# Side-chain substitutions in a nanobody against otu1

A glutamate sits on a loop of otu1, a putative ubiquitin thioesterase from Schizosaccharomyces pombe, and our starting nanobody curls its CDR2 around it. All structures and binding effects here come from computer prediction, with none measured at the bench.

Target sequence: MSSLRLRLKYENQSAVETVEANATVGSFLDLVAAKFSLPRNSIALKFGFPPQDIPLVNSDVPLSTLVSSGQQILVLKNAATSFSTNEPAKPPIPNAATKPTFPPQTEISNPPAVSHQSKNTSQDPPYVSTPIGDIALRVMPDDNSCLFRALSKPLGFSPYELREIVANQVLSNPDIYSTAILGKPSIEYASWIRKETSWGGYIELSILSSHFGVEICSVDVKTGRVDSYNPQPATGQRTYIVYSGIHYDLAALAAVLWDTDVDVVLFDASDVTITPYVQQLASLLKNMHYYTDTASFSIRCTICGTGLVGEKDATAHALATGHTQFGEY

Starting nanobody: DVQLVESGGGLVQPGGSLRLSCAASGFTFSHHDVGWFRQAPGKEREFIGAISFHGSYTHYAVSEKGRFTISRDNSKNTLYLQMNSLRPEDTAVYYCAKDRGESYEFTSPGAYDYWGQGTLVTVSS

Numbering runs sequentially along each chain, without an antibody scheme. The glutamate is target E196, hydrogen-bonded by binder residues S52 through S56. Nearby, CDR1 meets target R149 and Y160, while CDR3 reaches toward target T260 and D263. We compare each candidate with the parent sequence, meaning the best design so far.

## Y104W

Once the Y104W variant is modelled, the binder is predicted to hold the target far more loosely. In CDR3, Y104 lies against target R138, M140, K153, L250 and T260 and hydrogen-bonds to D263. Tryptophan is bulkier and places its donor elsewhere, so it may fit this niche poorly. No reliable pose emerges, and Y104 stays.

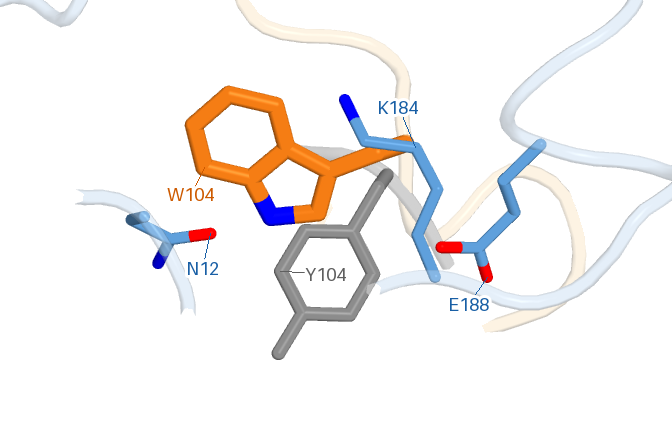
Y104W, with the old binder laid onto the new pose, shows the old side chain in gray, the new in orange, and target N12, K184 and E188 in blue. Dashes in these pictures mark polar contacts in a single prediction; only those that persist from model to model count as bonds in the text.

## H31F

The H31F mutant looks like a large step backward in the prediction. H31 in CDR1 both rests on target Y160 and hydrogen-bonds to it. Phenylalanine keeps a ring but lacks the polar nitrogens, which may be why this candidate cannot be placed with confidence. We keep H31.

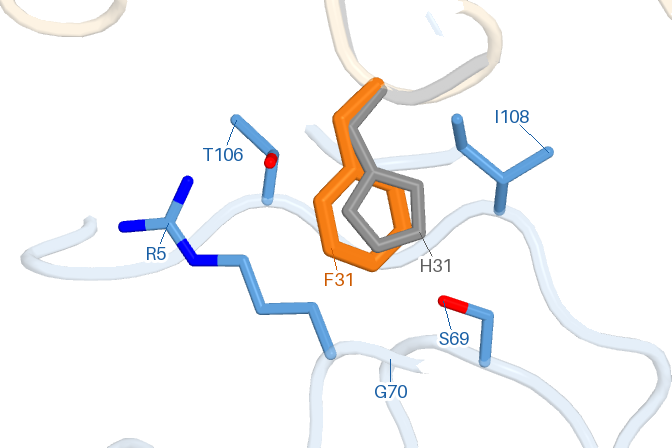
H31F is shown with target R5, S69, G70, T106 and I108, the old binder overlaid on the new pose.

## Y104F

Y104F in the binder is expected to lower affinity sharply. Only the hydroxyl is removed, yet the pose becomes uncertain. Together with the tryptophan result, this suggests that the site needs tyrosine's precisely placed bond to target D263. The parent sequence stands.

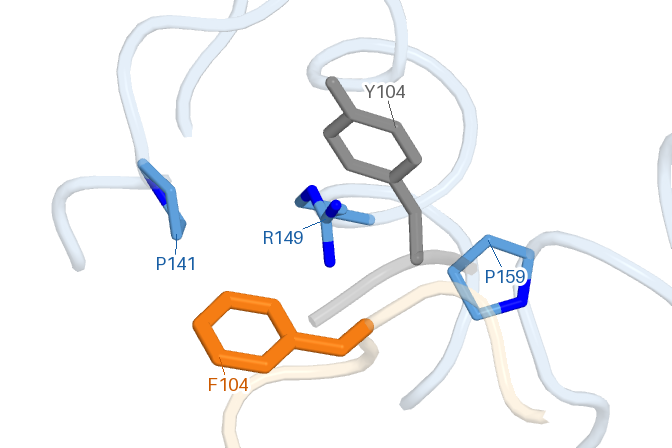
Y104F appears with target P141, R149 and P159, the old binder superposed on the new pose.

## D33S

The computed binding verdict on D33S is much worse. D33 in CDR1 forms a salt bridge with R149 on a target helix. Serine is shorter and neutral, so it probably cannot replace that pairing. No dependable pose results, and D33 remains.

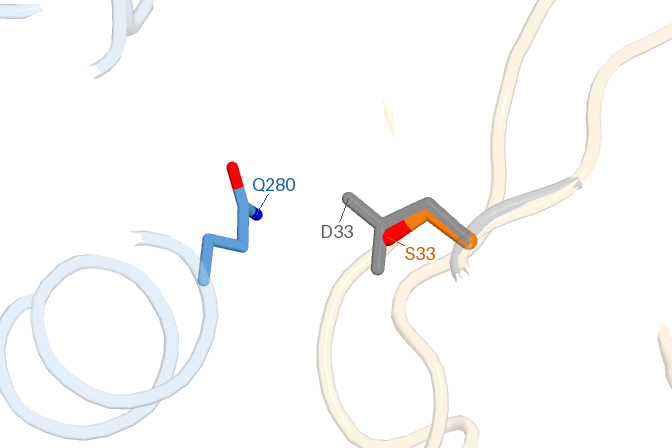
D33S is drawn with target Q280, the old binder laid onto the new pose.

## G110R

Owing to G110R, the complex is predicted to strengthen slightly. This CDR3 glycine has no consistent target contact. In a shifted pose, arginine forms salt bridges with target D259 and D261 and leans on the latter. A long, positive side chain plausibly suits this acidic loop. The candidate becomes the parent sequence.

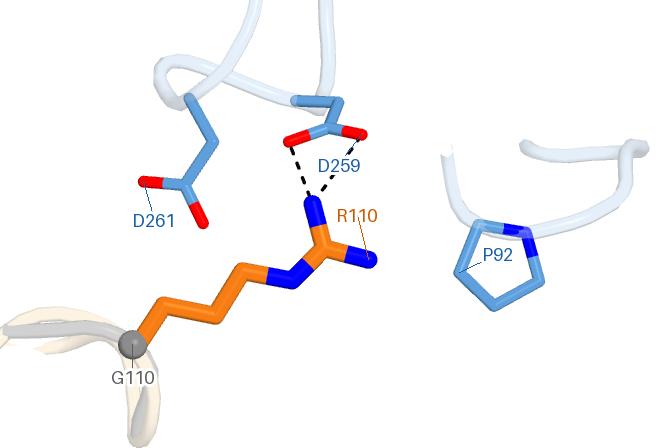
G110R is shown with target P92, D259 and D261, the old binder overlaid on the new pose.

## E105Y/T107L

Once E105Y/T107L is introduced, the binder is expected to bind about as before. Within CDR3, Y105 still lies against target T260 but loses glutamate's hydrogen bond to it. L107 meets target T121, where threonine had no regular partner. The pose shifts, and binder Y57 gains hydrogen bonds to the target backbone at N144 and E196, plus contact with Q325. Gains and losses may cancel, and neither substitution is kept.

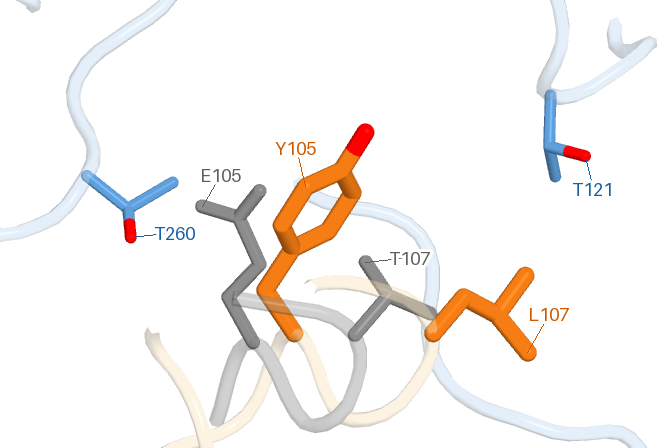
E105Y/T107L is shown with target T121 and T260.

## F53Y/T107R

The F53Y/T107R mutant looks like an improvement in predicted binding. In CDR2, Y53 preserves phenylalanine's contacts with target Y160 and E196 and adds a hydrogen bond to R163. In CDR3, R107 only grazes target Q52 in the shifted pose. The new hydroxyl is an attractive explanation, but the substitutions arrive together, so we cannot credit either alone. Both enter the parent sequence.

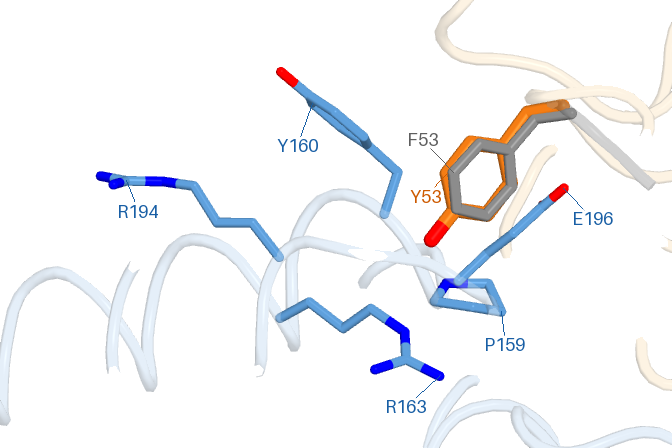
F53Y is shown with target P159, Y160, R163, R194 and E196.

## S52H

S52H in the binder is expected to reduce affinity greatly. S52 hydrogen-bonds to target E196 where CDR2 wraps around it. An imidazole ring may crowd that turn, though there is no trustworthy pose to confirm this. Serine stays.

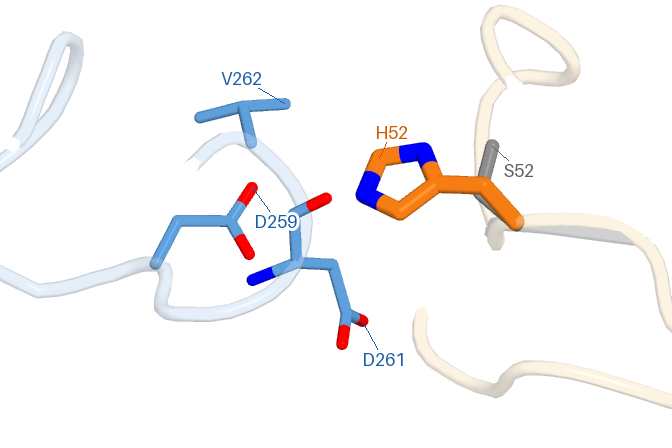
S52H appears with target D259, D261 and V262, the old binder superposed on the new pose.

## S52Y

For S52Y, the predicted binding verdict is far worse. Tyrosine offers a hydroxyl, as serine does, but holds it much farther from the backbone, probably too far to reproduce the bond to target E196. The binder's placement is uncertain, and the candidate is dropped.

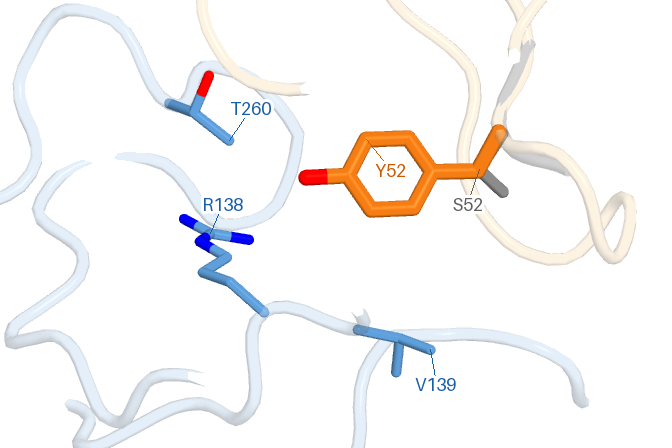
S52Y is drawn with target R138, V139 and T260, the old binder laid onto the new pose.

## S52R

Owing to S52R, the modelled complex weakens severely. Arginine could in principle pair with target E196, yet no convincing pose appears. Histidine, tyrosine and arginine differ chemically but are all larger than serine, so limited room is the likeliest shared explanation. We retain S52.

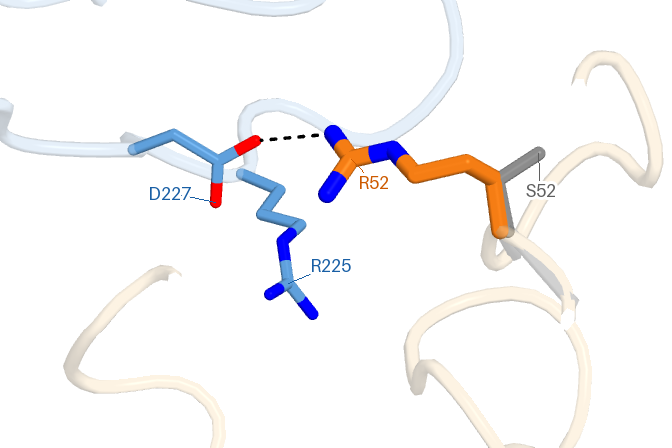
S52R is shown with target R225 and D227, the old binder overlaid on the new pose.

## H59Y/E102T

Once H59Y/E102T is in place, the binder is predicted to bind more tightly. In CDR2, Y59 keeps histidine's packing against target P141 and D143 and the hydrogen bond to D143, while losing contact with D142. In CDR3, E102 only skims target S152, K153, G156 and F157, whereas T102 settles against S152, G156 and F157. Compact, neutral threonine may suit that surface better.

The pose also shifts, and binder Y57 gains a hydrogen bond to the backbone of target N144. We cannot divide the credit, and both substitutions join the parent sequence.

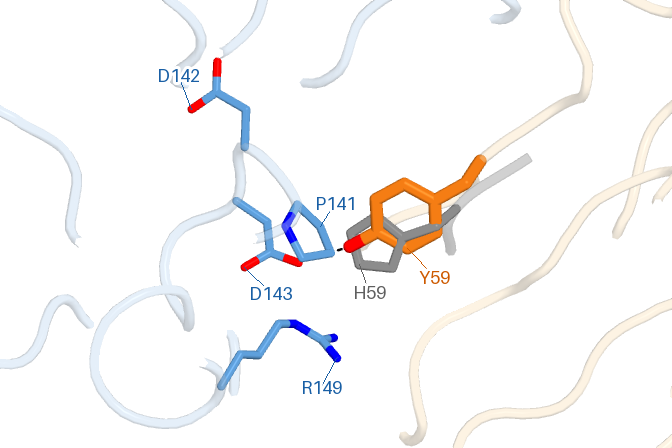
H59Y is shown with target P141, D142, D143 and R149.

## D33Q/S52R

Frankly, the D33Q/S52R mutant looks like a major setback in computed binding. It removes both the charge that pairs with target R149 and the serine that bonds to target E196, leaving no reliable pose. S52R was already very damaging alone, so we learn little about glutamine. Neither is kept.

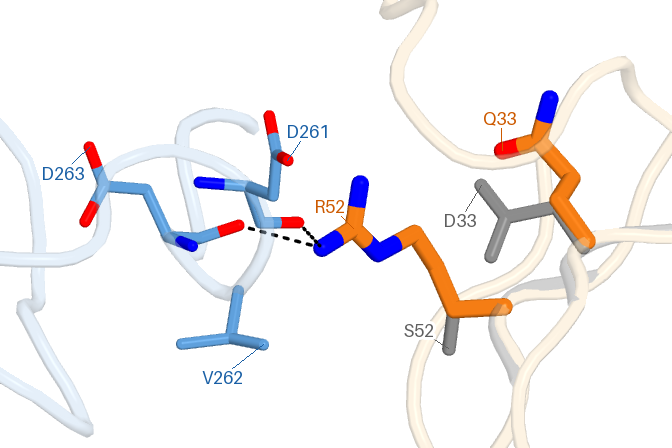
D33Q/S52R appears with target D261, V262 and D263, the old binder superposed on the new pose.

## T102L/R107T

T102L/R107T in the binder is expected to lower affinity. L102 keeps contact with target G156 and F157 but loses S152. In the current parent sequence, the R107 backbone hydrogen-bonds to target N120, whereas T107 rests on target K119.

As the pose shifts, binder F47 meets target K119 and binder T58 meets target V114 and S115, but Y53 loses its bond to target R163. The new contacts apparently do not compensate. Either substitution could be responsible, and both are set aside.

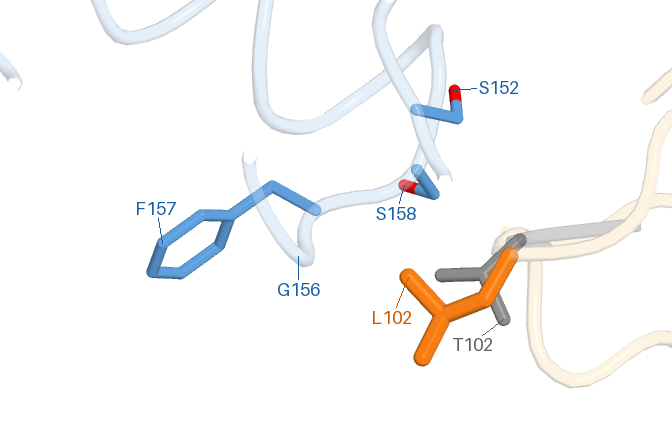
T102L is shown with target S152, G156, F157 and S158.

## G101H

The predicted verdict on G101H is worse binding. G101 in CDR3 lightly brushes target S152, F157, S158 and P159, while histidine presses against S158. The pose moves, bringing binder Y57 to target Q71 and binder T58 to target S68. Meanwhile, Y53 loses its bond to target R163, and T102 leaves target F157. Added bulk may displace the binder, so G101 stays.

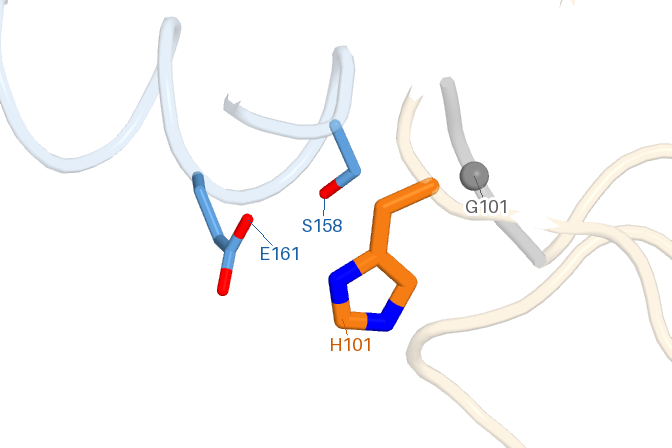
G101H is shown with target S158 and E161.

## The best design: F53Y/H59Y/E102T/T107R/G110R

Final sequence: DVQLVESGGGLVQPGGSLRLSCAASGFTFSHHDVGWFRQAPGKEREFIGAISYHGSYTYYAVSEKGRFTISRDNSKNTLYLQMNSLRPEDTAVYYCAKDRGTSYEFRSPRAYDYWGQGTLVTVSS

This design is predicted to bind far better than the start, and its interface is modelled with confidence.

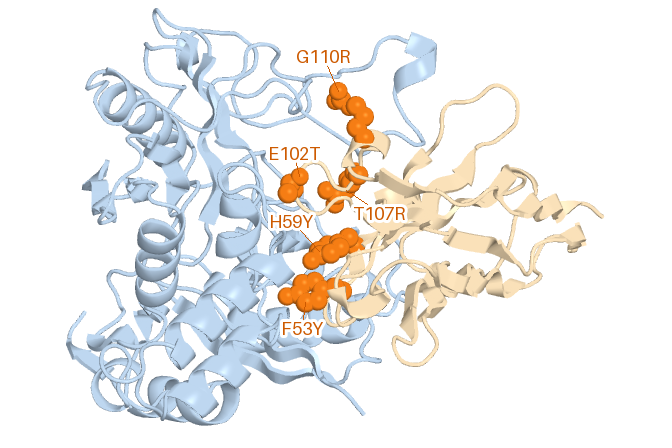
The whole final complex shows the target in pale blue, the binder in pale orange, and side chains that differ from the start as orange spheres.

## What otu1 wants from a binder

The predictions favor preserving specific polar partnerships: binder H31 with target Y160, acidic D33 with target R149, small S52 with target E196, and Y104 with target D263 and its surroundings.

Around these, they favor binder tyrosines at 53 and 59, facing target R163 and D143, a compact threonine at 102 and arginine at 107, although each is supported only as part of a pair. Arginine at 110, beside the target's acidic loop, adds a slight predicted benefit.

They argue against bulk at binder positions 52 and 101, tryptophan at 104, and removing the hydrogen-bonding groups at 31 and 104 or the charge at 33.